# Tuning an antibody against a PH domain-containing protein

The target is a PH domain-containing protein from Thiotrichales, possibly just one domain of it.

Target sequence: MTFKFMSEVFYFHFNVHGQRFEVQMERESLLENWFLTVKNTDSKETLASFMGQKTLVPDRQTAETILRQYVKE

Starting antibody Fv, numbered sequentially along each chain (VH and VL): VH: QVQLVQSGAEVKKPGSSVKVSCKASGGFSDDFAISWVRQAPGQGLEWMGGIIPILGLFNYAQKFQGRVTITADESTSTAYMELSSLRSEDTAVYYCARLIPVGNFVKAMDVWGQGTMVTVSS VL: QSVLTQPPSVSGAPGQRVTISCTGGNSNSGGRITFHWYQQLPGAAPKLLIYGNDKRASGVPDRFSGSQSGTSASLAITGLQADDEADYYCQSYDRNVQEEFFGGGTQLTVL

Folding the sequences together gives this model.
Amino acid sequence: MTFKFMSEVFYFHFNVHGQRFEVQMERESLLENWFLTVKNTDSKETLASFMGQKTLVPDRQTAETILRQYVKE
Amino acid sequence: QVQLVQSGAEVKKPGSSVKVSCKASGGFSDDFAISWVRQAPGQGLEWMGGIIPILGLFNYAQKFQGRVTITADESTSTAYMELSSLRSEDTAVYYCARLIPVGNFVKAMDVWGQGTMVTVSS
Amino acid sequence: QSVLTQPPSVSGAPGQRVTISCTGGNSNSGGRITFHWYQQLPGAAPKLLIYGNDKRASGVPDRFSGSQSGTSASLAITGLQADDEADYYCQSYDRNVQEEFFGGGTQLTVL
Repeated sequence: MTFKFMSEVFYFHFNVHGQRFEVQMERESLLENWFLTVKNTDSKETLASFMGQKTLVPDRQTAETILRQYVKE
Repeated sequence: QVQLVQSGAEVKKPGSSVKVSCKASGGFSDDFAISWVRQAPGQGLEWMGGIIPILGLFNYAQKFQGRVTITADESTSTAYMELSSLRSEDTAVYYCARLIPVGNFVKAMDVWGQGTMVTVSS
Repeated sequence: QSVLTQPPSVSGAPGQRVTISCTGGNSNSGGRITFHWYQQLPGAAPKLLIYGNDKRASGVPDRFSGSQSGTSASLAITGLQADDEADYYCQSYDRNVQEEFFGGGTQLTVL
């Protein structure tokens, strides 16, 4: 028996010190780890990318905590 | 003050796996990443990958993709690096190091473990 | 493809000045490369020496200094002492491949 999982993509947008940032969380299925990117959307620069444990919740609070690894207040 | 204490030396056969531990005295914080770096005898330093334990974020060097697994146990403040399908070329000292922000978008490895010798021999 | 190139060895007499170069190859996608330097004494784990191109880690004497220009970095050591005999590594982060890279290391001999 073969079954397919729906992919998931989440985008979170932030405005910090007048600059705009995006945290993207993407995975192939609920059984897979996340692929994450952190971008400055004004400069179009990708600041970092990671894999994330599949138990990571794709919500705004989690995305903000991730962004704070790269953007100081 | 943070210290990183690693598990003891290991001797392994080709084709097997090794799992090295790294305990952070004083625990993990959300700014705190653990990097794994190895050094073959008489050779330079080679980054293998790392993890931000509190967030469950990790990254692997492309060279080790598919063979390395880096994990952490927050309750014991311990990170792990497992390397599978061992070859003689994997004989090295394996270090863990704390990677910590020292400026915007700048991180440095400011605390190092003592190293774990892994010998792969027939 | 971050290749950080260092001379394999340098030498100097006690009291002299030496420099160790680190050249970043073609890894620069944003034009900004930050270098760190590590000292590895014989038989020891590496130790952070210089971070952020030019800042000394805690306890590092001011005769160690770092600089950066373009895709290159330099570590300068003045007033050489026997205890400076060690291997020195530069290190940077490559945003194109999202990896940390070390230079090949430079063995400093104090004659």

All the complexes here are computer models, and every binding outcome is a prediction drawn from them, not a measurement.

## CDR-L3 and CDR-H1

What does threonine do in place of VL Gln98, in CDR-L3? Predicted binding stays about level with the parent, the best design so far. Both side chains rest against the target's Ala48 and Ser49 and hydrogen-bond to Ser49, glutamine through that residue's backbone. VL Ser29 also gains contact with the target's Glu45. The shorter polar residue seems to do much the same job, and the parent stays.

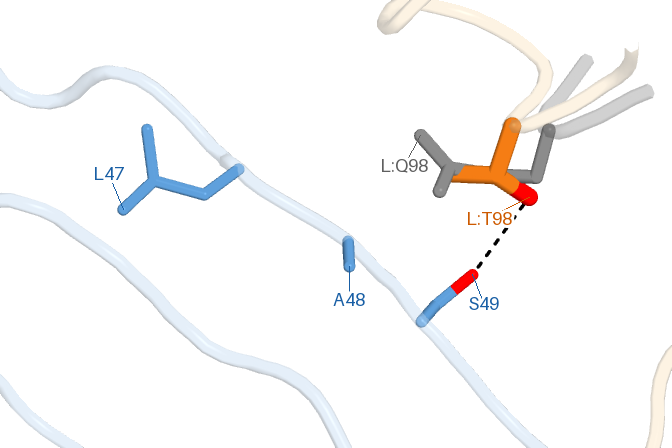
Threonine in place of VL Gln98 near the target's Leu47, Ala48 and Ser49, with the old side chain gray, the new one orange and target residues blue. Here and below, any dashes link polar atoms that lie close in one sampled model; the text goes by what most predictions agree on, which may be fewer bonds.

How about serine in place of VH Asp31, in CDR-H1? The prediction hardly moves. Aspartate only grazes the target's Gln69 and Lys72, and serine only grazes Gln69, so the negative charge probably contributes little. A hydrogen bond from VH Asn59 to the backbone of the target's Ser49 also disappears, at no evident cost. Aspartate stays.

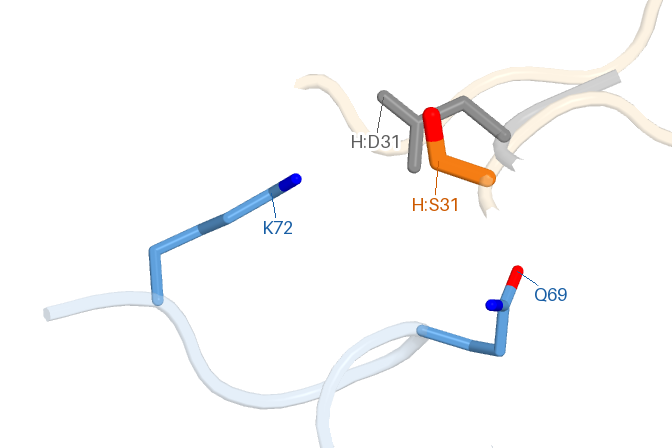
Serine in place of VH Asp31, with the target's Gln69 and Lys72.

Does glutamine in place of VH Asp31 make a difference? The modelled interaction is about as strong as before. The longer side chain brushes the target's Arg68 as well as Gln69 and Lys72, but settles against none of them. The parent is kept.

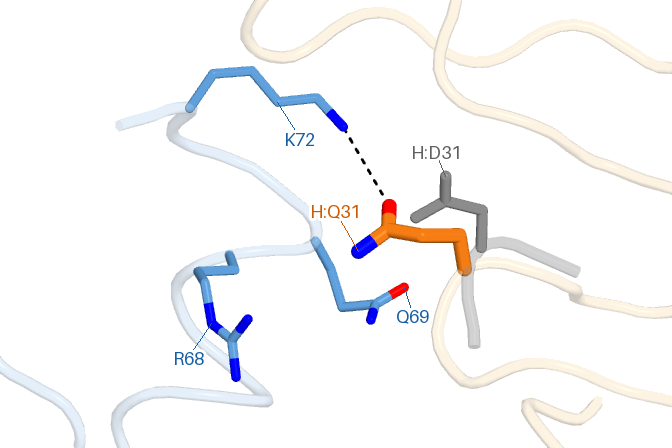
Glutamine in place of VH Asp31, with the target's Arg68, Gln69 and Lys72.

## CDR-H2 and CDR-H3

What happens with phenylalanine in place of VH Leu55, in CDR-H2? The design comes out behind in the prediction. Leucine nestles against Thr65, Ile66 and Gln69 on the target's helix, while the variant yields no reliable model of the complex. A flat, rigid ring may fit this surface poorly, though there are no new contacts to confirm that. Leucine remains.

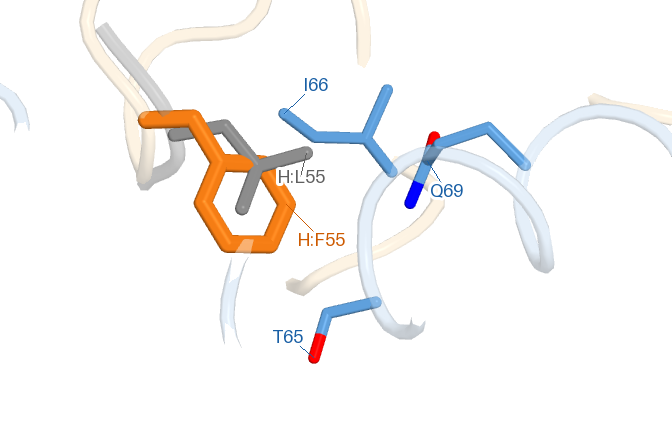
Phenylalanine in place of VH Leu55, with the target's Thr65, Ile66 and Gln69.

And leucine in place of VH Phe105, in CDR-H3? Binding is expected to be about the same. The ring lies against the target's Leu47 and Tyr70, whereas leucine only skims Tyr70, and VH Leu55 loses its contact with the target's Gln69. The contacts do not explain why these losses cost so little. The change is not adopted.

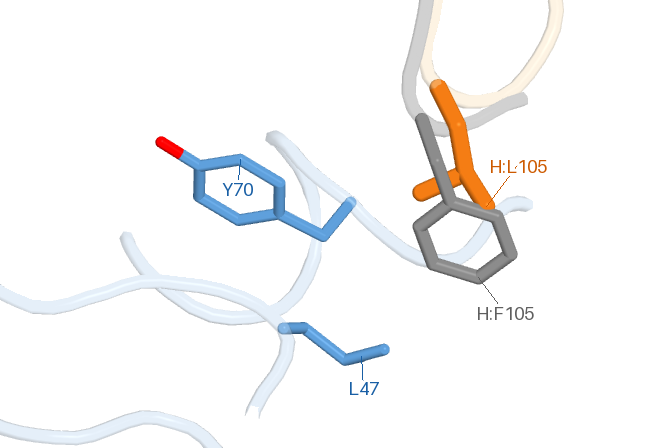
Leucine in place of VH Phe105, with the target's Leu47 and Tyr70.

What comes of leucine in place of VH Pro101, also in CDR-H3? This is predicted to improve binding by a large margin. Proline makes only glancing contact with the target's Lys72. Leucine lies along Gln69, Tyr70, Val71 and Lys72, where the helix gives way to a loop. Its projecting nonpolar side chain probably buries surface that proline cannot reach, and removing proline's ring may also free the antibody loop to settle.

Elsewhere, VL Gln98 gains a hydrogen bond to the backbone of the target's Thr46, while it and VH Asn59 lose interactions with the target's Ser49. The design with VH Leu101 becomes the parent.

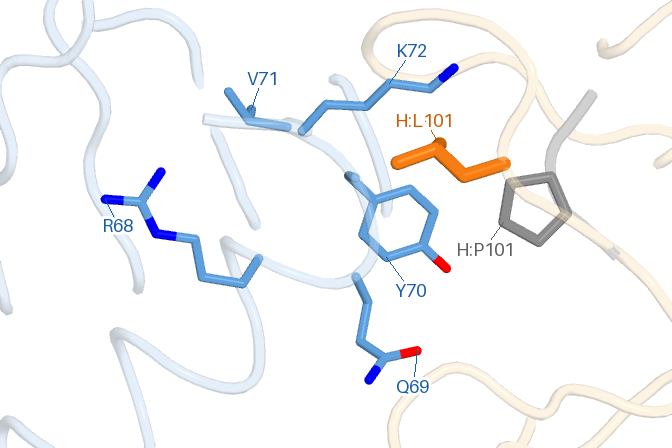
Leucine in place of VH Pro101, with the target's Arg68 through Lys72.

## CDR-H2 along the target's strands and helix

How does threonine fare in place of VH Leu57? The modelled interaction gets much weaker. Leucine sits against a hydrophobic patch formed by the target's Leu36 and Phe50, both in strands, and Ile66 in the helix. With threonine, the complex cannot be modelled with confidence. A smaller side chain bearing a hydroxyl is probably a poor match for such a greasy site, and the change is dropped.

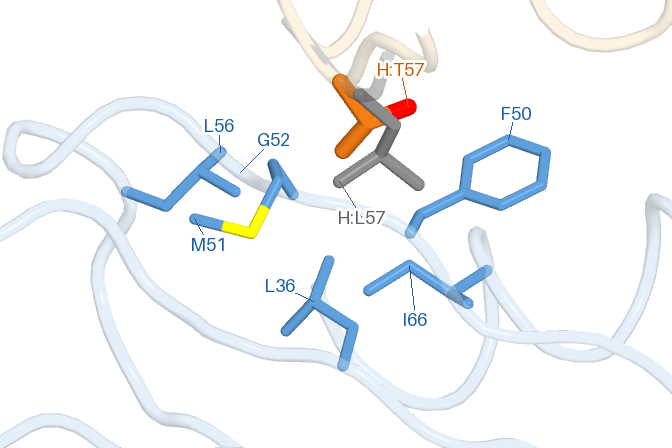
Threonine in place of VH Leu57, with target residues including Leu36, Phe50 and Ile66.

What about isoleucine in place of VH Leu57? It comes out roughly even in the prediction. Of leucine's partners, isoleucine keeps only the target's Phe50, but VH Lys107 gains a hydrogen bond to the backbone of the target's Gln69, and VL Gln98 regains contact with the target's Ser49. Isoleucine branches close to the backbone just as threonine does, so threonine's problem is more likely size or polarity than branching. Leucine stays.

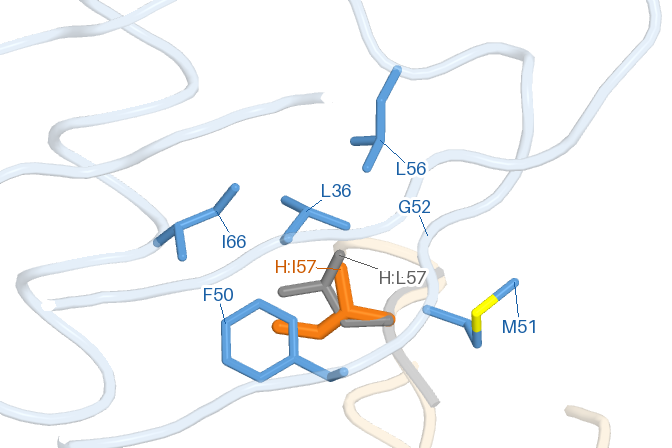
Isoleucine in place of VH Leu57, with target residues including Leu36, Phe50 and Ile66.

How does the design take tyrosine in place of VH Leu55? It is expected to be a weaker binder. Tyrosine keeps leucine's contacts with the target's Thr65 and Gln69 but loses Ile66, the most hydrophobic of these partners. Together with the phenylalanine trial, this suggests that an aromatic ring fits the helix less snugly than leucine does. The parent stands.

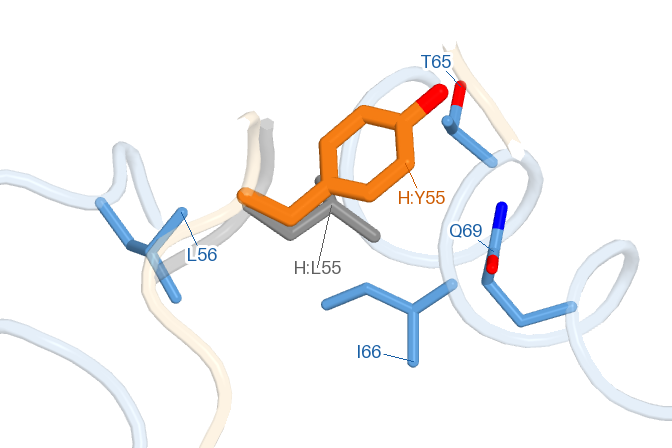
Tyrosine in place of VH Leu55, with the target's Leu56, Thr65, Ile66 and Gln69.

What follows from tryptophan in place of VH Phe58? The design comes out ahead in the prediction. Phenylalanine covers the target's Met51 and Gly52 and forms a backbone-to-backbone hydrogen bond with Met51. Tryptophan preserves all this and extends to Asn33 and Gln53, in the target's loops. VH Lys107 also picks up a hydrogen bond to the backbone of the target's Gln69. The broader ring probably helps by covering more surface without disturbing the backbone pairing. VH Trp58 joins VH Leu101 in the new parent.

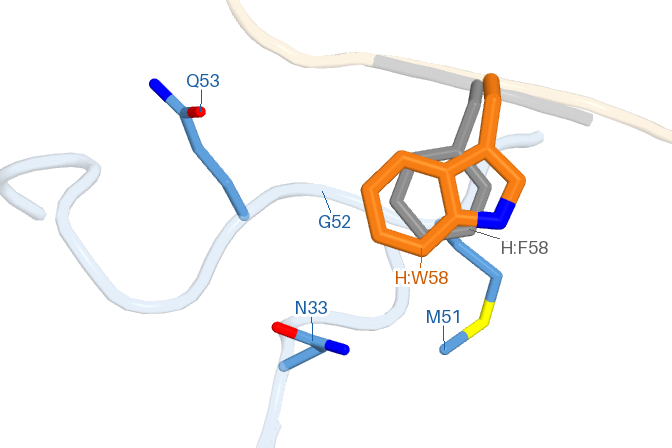
Tryptophan in place of VH Phe58, with the target's Asn33, Met51, Gly52 and Gln53.

Does leucine in place of VH Gly56 alter anything? Predicted binding is essentially unchanged. Glycine forms a main-chain hydrogen bond with the backbone of the target's Gln53, and leucine trades that bond for packing against the same residue. The loss and gain may roughly cancel. Glycine is retained.

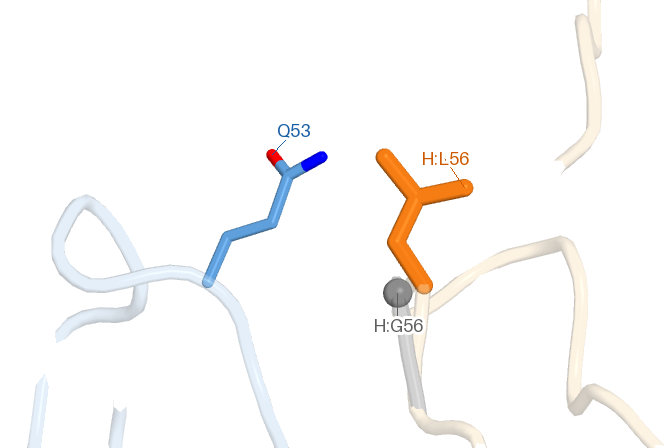
Leucine in place of VH Gly56, with the target's Gln53.

## The light chain and CDR-H1

What is the effect of tyrosine in place of VL Arg95, in CDR-L3? The modelled interaction holds about steady. Arginine forms a salt bridge with the target's Glu45 and leans on Leu47, and tyrosine keeps only the Leu47 contact. VH Leu101 also slips off the target's Val71. The salt bridge seems dispensable, perhaps because water competes for charged groups on a loop. Arginine stays.

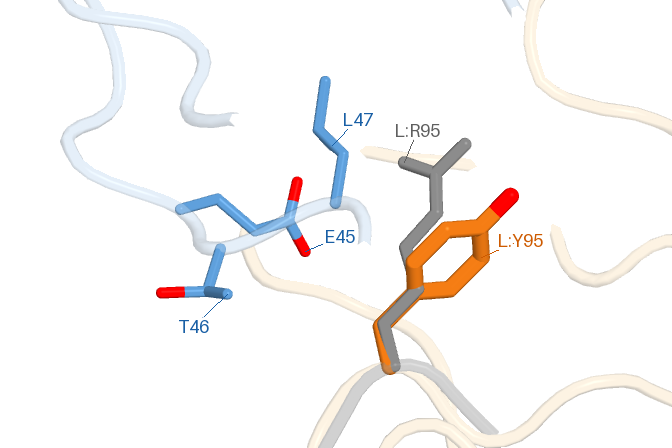
Tyrosine in place of VL Arg95, with the target's Glu45, Thr46 and Leu47.

How does glutamine in place of VH Asp31 do in the current parent? Again, the prediction shows no real difference. Aspartate just brushes the target's Gln69, while glutamine now hydrogen-bonds to the backbone of Arg68. A bond at the rim may merely replace one made with water, and the change is not carried forward.

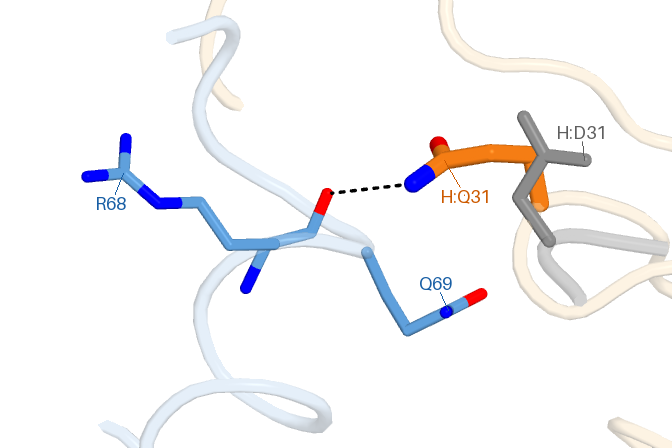
Glutamine in place of VH Asp31, with the target's Arg68 and Gln69.

What does alanine bring in place of VL Ser29, in CDR-L1? The variant is expected to bind about as well as the parent. Serine touches and hydrogen-bonds to the target's Glu45. Alanine, lacking the hydroxyl, is left with faint contacts to Ser43 and Glu45. This bond, too, appears to count for little, and the parent is unchanged.

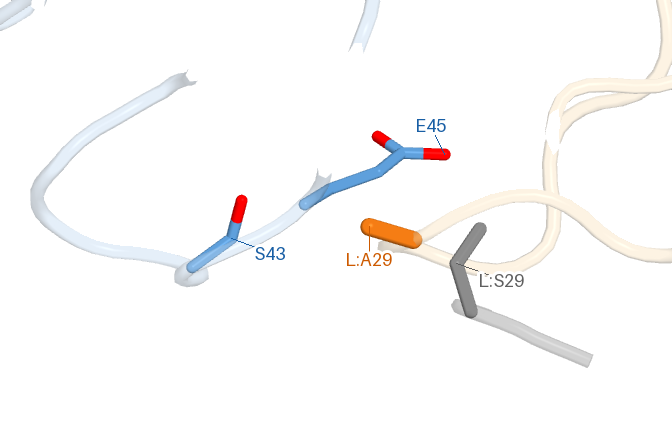
Alanine in place of VL Ser29, with the target's Ser43 and Glu45.

And threonine in place of VL Ser29? It comes out neither ahead nor behind in the prediction. Despite having a hydroxyl, threonine gives up serine's hold on the target's Glu45 and makes no consistent contact with the target. That reinforces the impression of a position that carries little load. Serine stays.

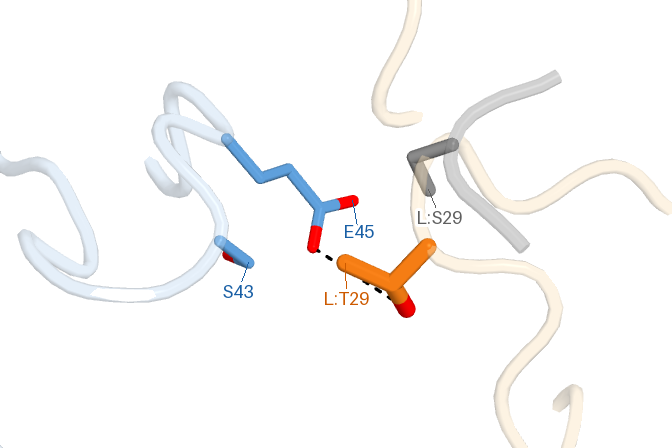
Threonine in place of VL Ser29, with the target's Ser43 and Glu45.

What happens with tyrosine in place of VL Gln98? The change is predicted to impair binding. Glutamine hydrogen-bonds to the backbone of the target's Thr46 and touches Ala48. Tyrosine spreads across Thr46, Leu47, Ala48 and Ser49 but makes no hydrogen bond. Since threonine bonded to Ser49 and was tolerated in the starting design, a polar link to this stretch may matter more than broad coverage. Glutamine is kept.

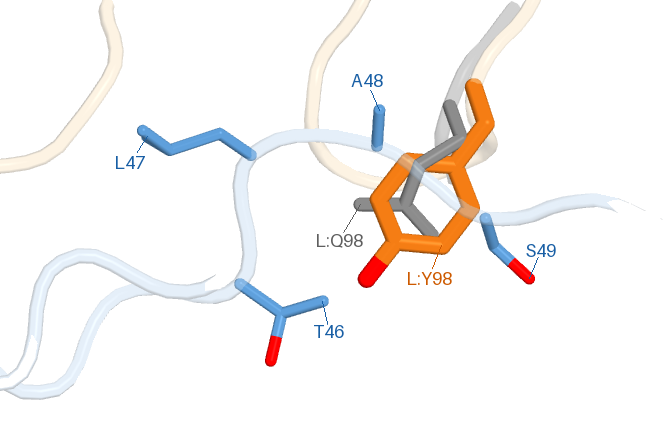
Tyrosine in place of VL Gln98, with the target's Thr46 through Ser49.

## CDR-H2 at the helix

How does tyrosine in place of VH Leu55 fare alongside VH Trp58? The modelled interaction gets weaker. As before, tyrosine holds on to the target's Thr65 and Gln69 but misses Ile66, and this time VH Leu57 also loses the target's Leu36. The ring may be nudging its neighbor out of position. Leucine remains.

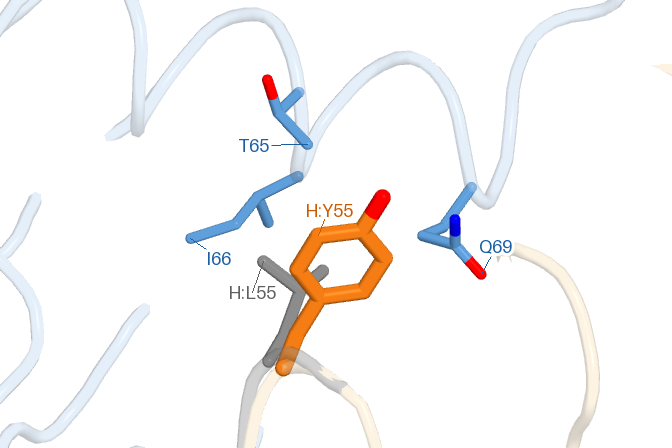
Tyrosine in place of VH Leu55, with the target's Thr65, Ile66 and Gln69.

## What this target wants

The best design overall has leucine in place of VH Pro101 and tryptophan in place of VH Phe58. It is expected to be a much stronger binder than the starting antibody, and its interface is modelled with confidence.

Final sequence: VH: QVQLVQSGAEVKKPGSSVKVSCKASGGFSDDFAISWVRQAPGQGLEWMGGIIPILGLWNYAQKFQGRVTITADESTSTAYMELSSLRSEDTAVYYCARLILVGNFVKAMDVWGQGTMVTVSS VL: QSVLTQPPSVSGAPGQRVTISCTGGNSNSGGRITFHWYQQLPGAAPKLLIYGNDKRASGVPDRFSGSQSGTSASLAITGLQADDEADYYCQSYDRNVQEEFFGGGTQLTVL

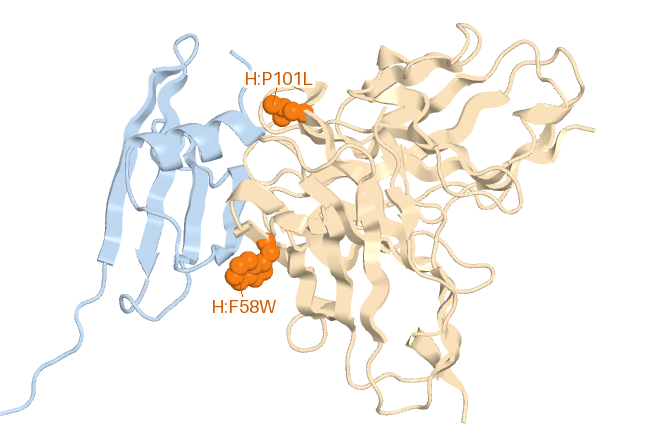
The whole final complex, with the target pale blue, the antibody pale orange and side chains that differ from the start as orange spheres.

The predictions favor well-fitted nonpolar side chains in the heavy chain. Leucine at VH 101, lying along the target's Gln69 to Lys72, brings the largest gain. VH 58 does best with a broad tryptophan ring over the target's Met51 and Gly52 and their loop neighbors. VH 57 needs a hydrophobic residue such as leucine or isoleucine against the target's Phe50, and VH 55 prefers leucine on the helix.

VH Phe105 ends up against the target's Phe21, Val38, Leu47, Tyr70 and Val71, with VH Asn104 and VH Lys107 hydrogen-bonding to the target's backbone nearby. Leucine was tolerated at VH 105 in the starting design, but the need for a ring in this fuller interface is untested.

In the light chain, the predictions favor a modest polar side chain at VL 98 that can hydrogen-bond to the target. The individual links from VL 29 and VL 95 to the target's Glu45 appear optional, and VH 31 and VH 56 accept the alternatives tried. The changes to avoid are aromatic rings at VH 55, a small polar residue like threonine at VH 57, and tyrosine at VL 98.